Scientist: A lone tryptophan marks our site on the target, a DUF4387 domain-containing protein from Paracoccaceae.

The target sequence is MARLGDVAVKVRSKNAGPFWVTIDIFCGSAKAFDRVRAAITAERAAEVLQTPTQTLKRFEIPDLKVVKLSIPRPAVQGTVADRDMHGAALGALMAEVEI

The starting 82-residue minibinder is SEEKLLALYEDFGDALDRLDAEIDKAPTKANKRKYNNTLLRYGRKLKKLAGWTTEVDKKKGEISFFSAKGRILFLFRFGPVN

The two are predicted to dock like this:
Amino acid sequence: MARLGDVAVKVRSKNAGPFWVTIDIFCGSAKAFDRVRAAITAERAAEVLQTPTQTLKRFEIPDLKVVKLSIPRPAVQGTVADRDMHGAALGALMAEVEI
Amino acid sequence: SEEKLLALYEDFGDALDRLDAEIDKAPTKANKRKYNNTLLRYGRKLKKLAGWTTEVDKKKGEISFFSAKGRILFLFRFGPVN
């Protein structure tokens, strides 16, 4: 088994408008893409990201070899900086998943 | 041109990140409209480069992106329309 962050070229989280946080897993090769898409199911991603499975949207962008995850922006009280740090932590959590 | 498509996709993400920051500072209708217009502008760029298409669902306040073959690629929920 290997760490997702070592198999992928990059795992990047972003705000996606006021309501969503997204995580892009840039796989970089067809082999990595096939491995990541097989291992990172919607159910597993939802567990890692601590969101109900029905709230998570999972997408595959084959032209880019990207697996994209979108979740509702967590209801984190505080400053904009607090929300930005929480989003970055979600990307870091995904990068640590063993696949 | 996978490199060109990846560059455009990342540029799209960067543009949206900047607009999200502007909306966080000043959640005005104008800034939210600017965000939505940027989604449509990049939709046109992605169509030109890779044949991706968009569908707007005004009732749900969503814009969905599809590959040239019709595969759903991702969606955005734009503005606080609900």

Colleague: All structures and binding outcomes here are computed, not measured. Every replacement is in the binder, and each variant is compared with the working design, the best so far.

Scientist: Would a variant with tyrosine 9 to aspartate and aspartate 20 to glutamine outcompete the start?

Colleague: No, it is predicted to lose badly, with no reliable placement. Binder Tyr9, in the first helix, hydrogen-bonds to target Asp24 and Lys68 amid hydrophobic side chains. Aspartate probably leaves a gap and repels target Asp24, though either replacement could contribute.

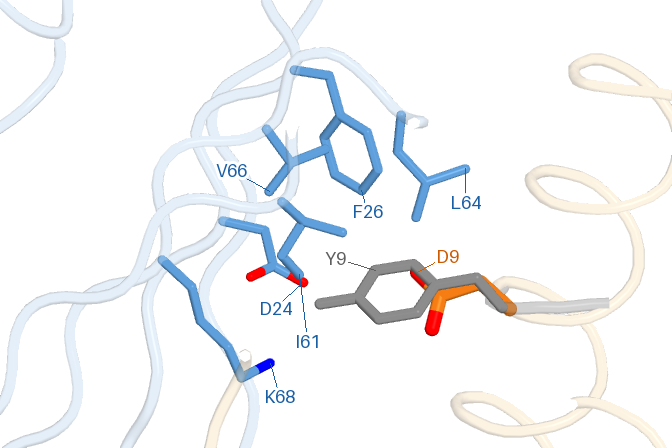
Tyrosine 9 to aspartate on the earlier pose near target Asp24 and Lys68, with the old side chain gray, the new orange and target residues blue. In every panel, a dashed line is a polar contact in that particular model; the text counts only contacts that most of the models share.

Scientist: Are aspartate 14 to isoleucine, aspartate 20 to glutamate and aspartate 24 to asparagine bad news?

Colleague: Neither good nor bad, as modelled, so the start stays. Position 14 loses salt bridges to target Arg12 and Lys14, while position 20 still bonds to target Gly17's backbone. New hydrogen bonds from binder Arg77 may compensate.

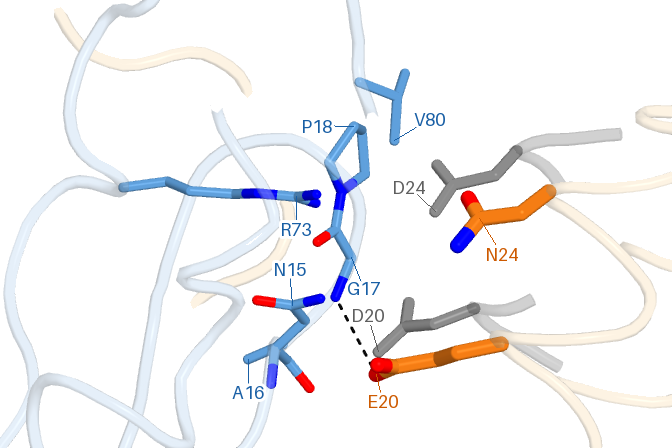
Aspartate 20 to glutamate and aspartate 24 to asparagine, near target Gly17 and Arg73.

Scientist: Does binding improve with leucine 6 to alanine, glutamate 10 to asparagine, aspartate 17 to leucine and leucine 73 to glutamate?

Colleague: No, predicted binding declines sharply, leaving no trustworthy pose. The original leucines cover target Phe26, Leu64 and Ile61, and binder Glu10 pairs with target Lys10 and Arg12. Losing both kinds of contact may be too much.

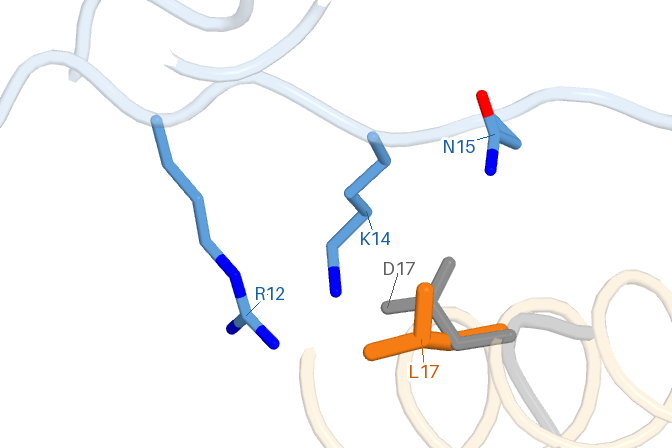
Aspartate 17 to leucine on the earlier pose, near target Arg12 and Lys14.

Scientist: Identify the impact of leucine 6 to tryptophan, arginine 71 to glutamine, phenylalanine 76 to methionine and arginine 77 to isoleucine.

Colleague: Computed binding strength is essentially unaffected, so none is kept. Binder Trp6 retains leucine's partners and reaches target Val9, suggesting room for a larger hydrophobe. Positions 71 and 76 disengage, while binder Ile77 still meets target Trp20.

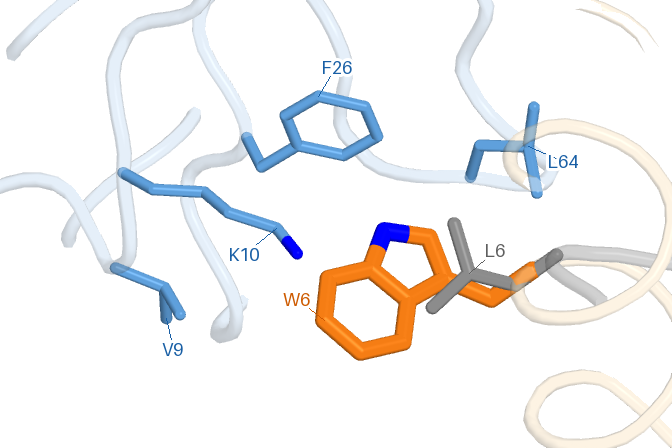
Leucine 6 to tryptophan, near target Val9, Phe26 and Leu64.

Scientist: What do leucine 5 to aspartate and aspartate 17 to leucine do to affinity?

Colleague: They greatly reduce predicted affinity, and no dependable pose emerges. Binder Leu5 rests against target Leu64, probably a poor neighbour for a charge, but position 17's share is unresolved.

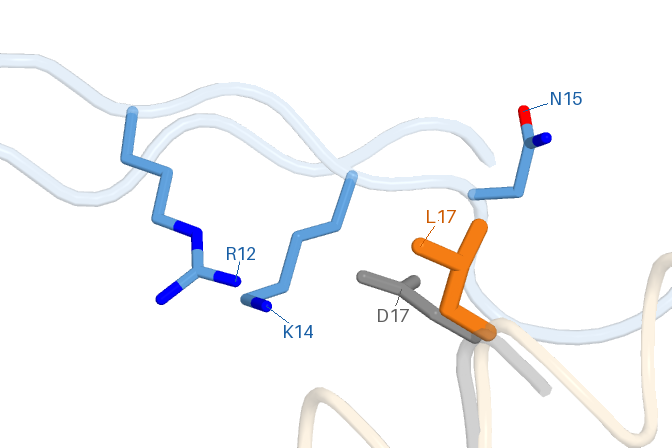
Aspartate 17 to leucine on the earlier pose, beside target Lys14 and Asn15.

Scientist: Would glycine 13 to asparagine, aspartate 20 to asparagine, arginine 41 to lysine and arginine 71 to lysine outcompete the start?

Colleague: Yes, this variant is predicted to win and becomes the working design. Binder Asn13 reaches target Arg12 and Lys14 and hydrogen-bonds to target Asp24, while binder Asn20 adds a bond to target Asn15's backbone. Amides can donate hydrogen bonds, which may suit this polar stretch. Neither new lysine makes lasting contact.

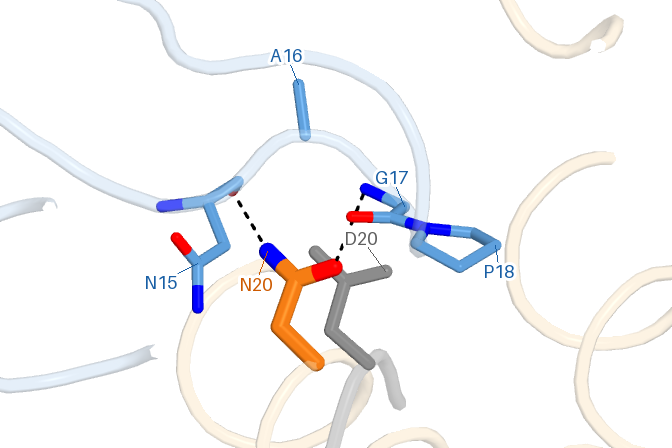
Aspartate 20 to asparagine, near target Asn15 and Gly17.

Scientist: Are leucine 5 to lysine, aspartate 14 to glutamate and phenylalanine 76 to glutamine bad news?

Colleague: Yes, modelled binding weakens. Binder Lys5 pairs with target Asp63, and binder Gln76 bonds to target Thr22 and Lys68. These apparently cannot repay the lost hydrophobic packing and position 14's lost salt bridge to target Arg12.

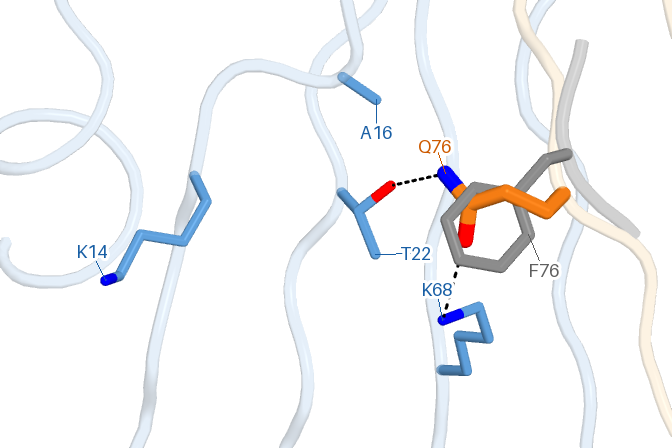
Phenylalanine 76 to glutamine, near target Ala16, Thr22 and Lys68.

Scientist: Does binding improve with phenylalanine 12 to histidine and tyrosine 35 to phenylalanine?

Colleague: Yes, predicted binding improves, and both are carried forward. Direct contacts don't explain it: neither new residue steadily touches the target, and position 35 loses its bond to target Gly17. Binder Asp14 and Asp17 do gain salt bridges to target Lys14, so the effect may be indirect.

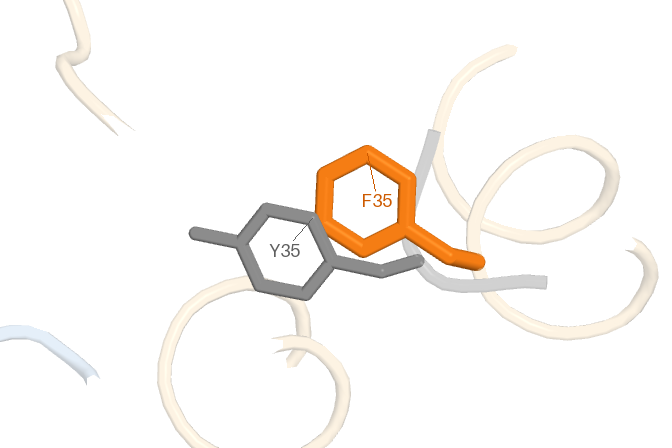
Tyrosine 35 to phenylalanine, with the old binder laid onto the new pose.

Scientist: Identify the impact of aspartate 24 to tyrosine, leucine 75 to phenylalanine and proline 80 to methionine.

Colleague: Computed binding strength decreases steeply. Strand position 75 loses target Lys57, loop position 80 leaves target Phe19, and binder Arg77 loses backbone bonds to target Thr55 and Ser70. The bulkier residues may unseat this strand.

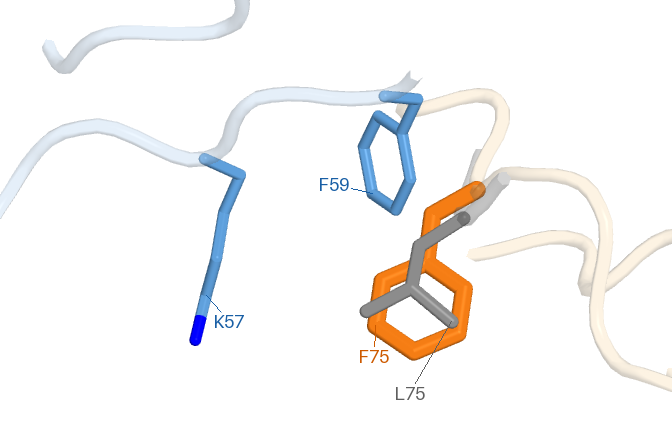
Leucine 75 to phenylalanine, near target Lys57 and Phe59.

Scientist: What do glutamate 10 to asparagine, alanine 21 to leucine, aspartate 24 to glutamate and phenylalanine 74 to isoleucine do to affinity?

Colleague: Expected affinity falls greatly. The binder shifts, position 10 loses its salt bridges, and strand position 74 keeps target Phe59 but loses target Ile61 and Lys68. Binder Glu24 pairs with target Arg83, though nearby target Asp84 may repel it.

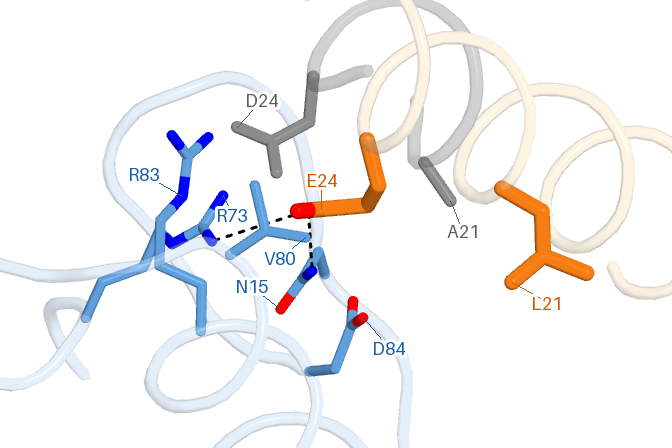
Aspartate 24 to glutamate and alanine 21 to leucine near target Arg83 and Asp84, with the old binder on the new pose.

Scientist: Would leucine 5 to valine with phenylalanine 74 to methionine outcompete the working design?

Colleague: No, it is predicted to lose heavily. Binder Val5 still touches target Leu64, but binder Met74 misses target Phe59 and Ile61. A broad ring probably spans that surface better, although valine may also cost something.

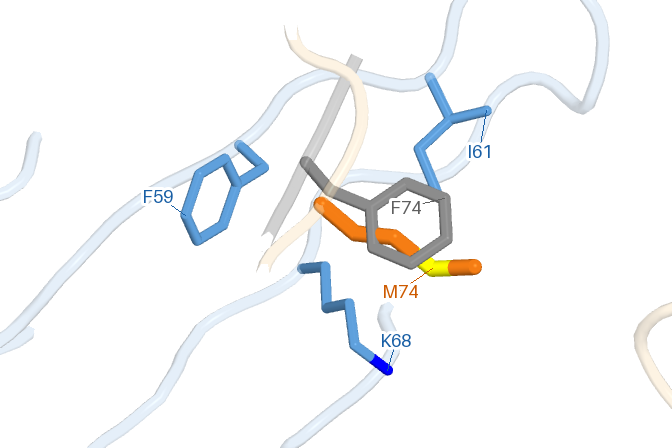
Phenylalanine 74 to methionine, near target Phe59, Ile61 and Lys68.

Scientist: Are asparagine 13 to tryptophan, aspartate 24 to asparagine and arginine 77 to tyrosine bad news?

Colleague: Yes, very bad for predicted binding. Binder Trp13 gains contacts, but position 24 loosens from target Pro18 and position 77 loses its hydrogen bonds to target Thr55 and Ser70. The earlier isoleucine 77 variant holds level, so losing arginine may not be the whole explanation.

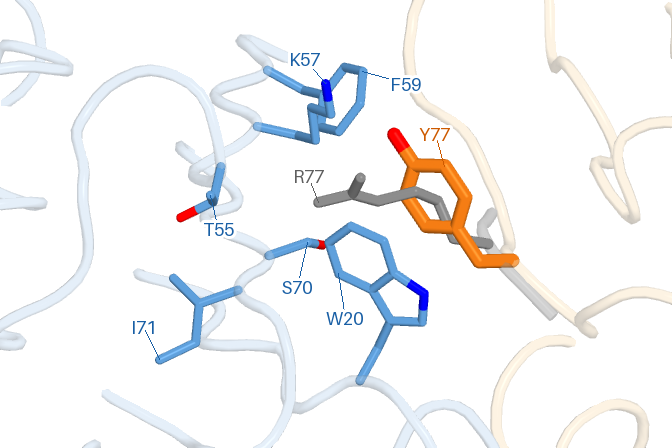
Arginine 77 to tyrosine, near target Trp20, Thr55 and Ser70.

Scientist: Does binding improve with asparagine 13 to glycine and glycine 79 to valine?

Colleague: No, modelled binding is on a par, and neither is kept. The binder shifts, and position 79 trades a backbone bond with target Trp20 for contact with target Pro18. Binder Asn13 only grazes the target in the working design, so removing it may cost little.

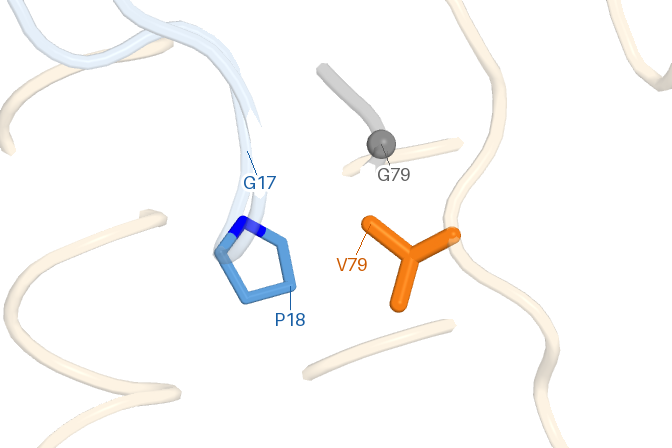
Glycine 79 to valine near target Gly17 and Pro18, with the old binder on the new pose.

Scientist: Identify the impact of leucine 6 to glutamine, glutamate 10 to glutamine and leucine 75 to phenylalanine.

Colleague: Predicted binding strength decreases sharply. The pose moves, position 6 loses target Phe26, and position 10 exchanges salt bridges for a hydrogen bond to target Arg12. Position 75 keeps its partners, so the glutamines look more suspect.

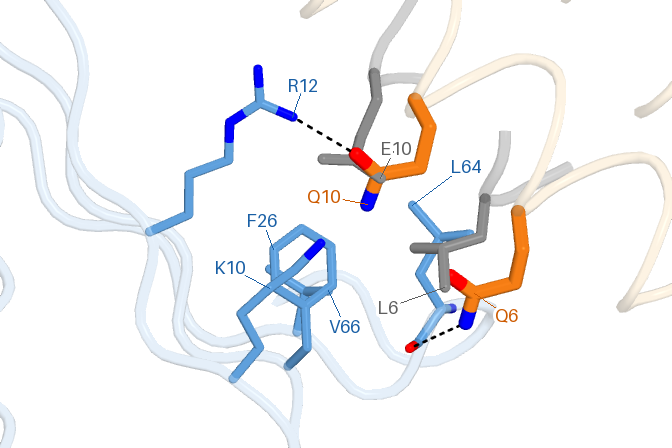
Glutamate 10 to glutamine and leucine 6 to glutamine, near target Arg12, Phe26 and Leu64.

Scientist: What do leucine 5 to arginine, glutamate 10 to serine, aspartate 14 to asparagine and phenylalanine 74 to tyrosine do to affinity?

Colleague: They severely reduce computed affinity, with no credible pose. Removing acids that face target Lys10, Arg12 and Lys14 while making hydrophobic contacts more polar plausibly combines several penalties.

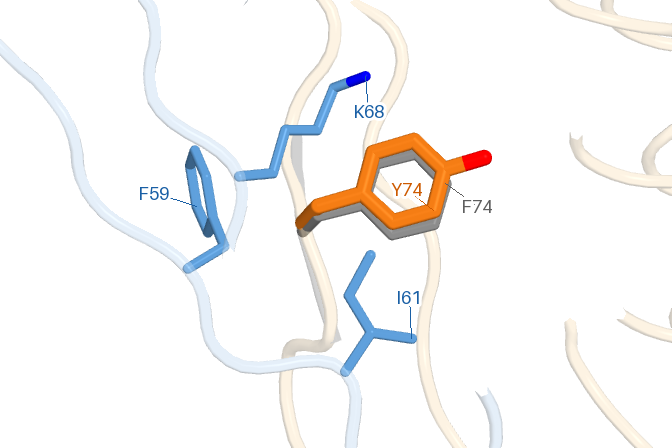
Phenylalanine 74 to tyrosine on the earlier pose, near target Phe59 and Ile61.

Scientist: Would leucine 6 to valine, asparagine 20 to glutamate and leucine 75 to tyrosine outcompete the working design?

Colleague: No, it is expected to lose by far. Binder Val6 keeps its partners, but position 20 loosens from target Pro18, and positions 75 and 77 lose target Lys57. The earlier glutamate 20 variant holds level, whereas every variant with a ring at 75 fares badly, which suggests a poor fit there without proving it.

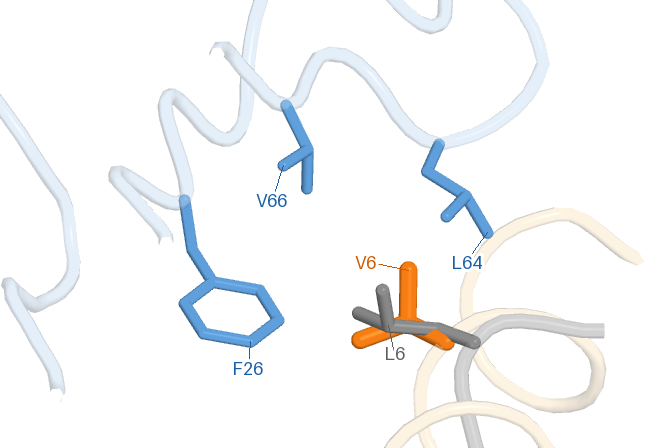
Leucine 6 to valine, near target Phe26 and Leu64.

Scientist: Are asparagine 20 to serine, isoleucine 72 to phenylalanine and phenylalanine 78 to valine bad news?

Colleague: No, good news for predicted binding, and all are kept. Binder Ser20 bonds to target Gly17's backbone, and binder Phe72 reaches target Phe59, which isoleucine misses in the working design. Binder Val78 only brushes target Trp20. A compact polar group and added ring contact may both help.

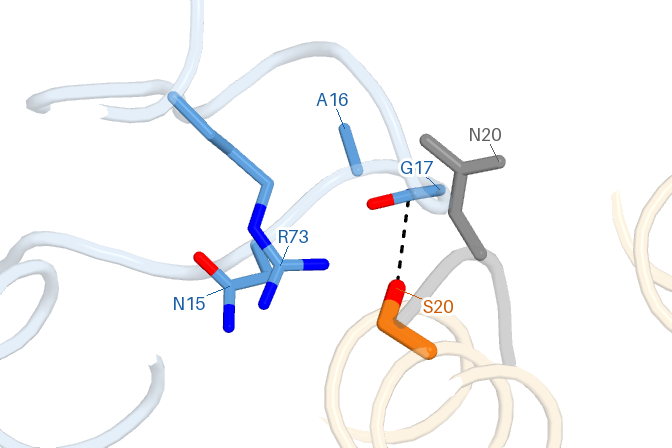
Asparagine 20 to serine near target Asn15 and Gly17, with the old binder on the new pose.

Scientist: Which design is best overall?

Colleague: That variant, predicted to bind far better than the start, with a confidently modelled interface. Its sequence is SEEKLLALYEDHNDALDRLSAEIDKAPTKANKRKFNNTLLKYGRKLKKLAGWTTEVDKKKGEISFFSAKGKFLFLFRVGPVN

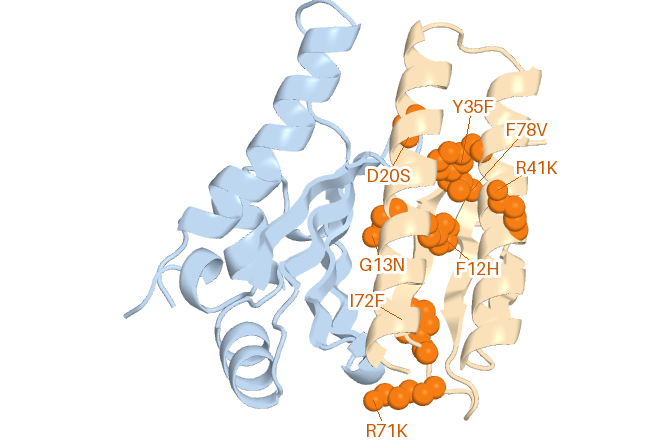
The final complex, with the target pale blue, the binder pale orange and side chains differing from the start as orange spheres.

Scientist: What does this target want from a binder?

Colleague: The predictions favor hydrophobic side chains at binder positions 5 and 6 over target Leu64 and Phe26, with tyrosine at 9 bonding to target Asp24 and Lys68. Around target Phe59, they favor phenylalanine at binder positions 72 and 74 and leucine at 75, with binder Arg77 against target Trp20. Acids at 10 and 14 suit the target's basic patch, and a small, neutral polar residue at 20 suits its loop backbone. Binder His12 and Phe35 are favored as a pair.

Since replacements always come in groups, each preference is an inference. The predictions argue against charges at 5 or 9, a polar residue at 6, neutralizing 10, replacing phenylalanine at 74 and putting a ring at 75.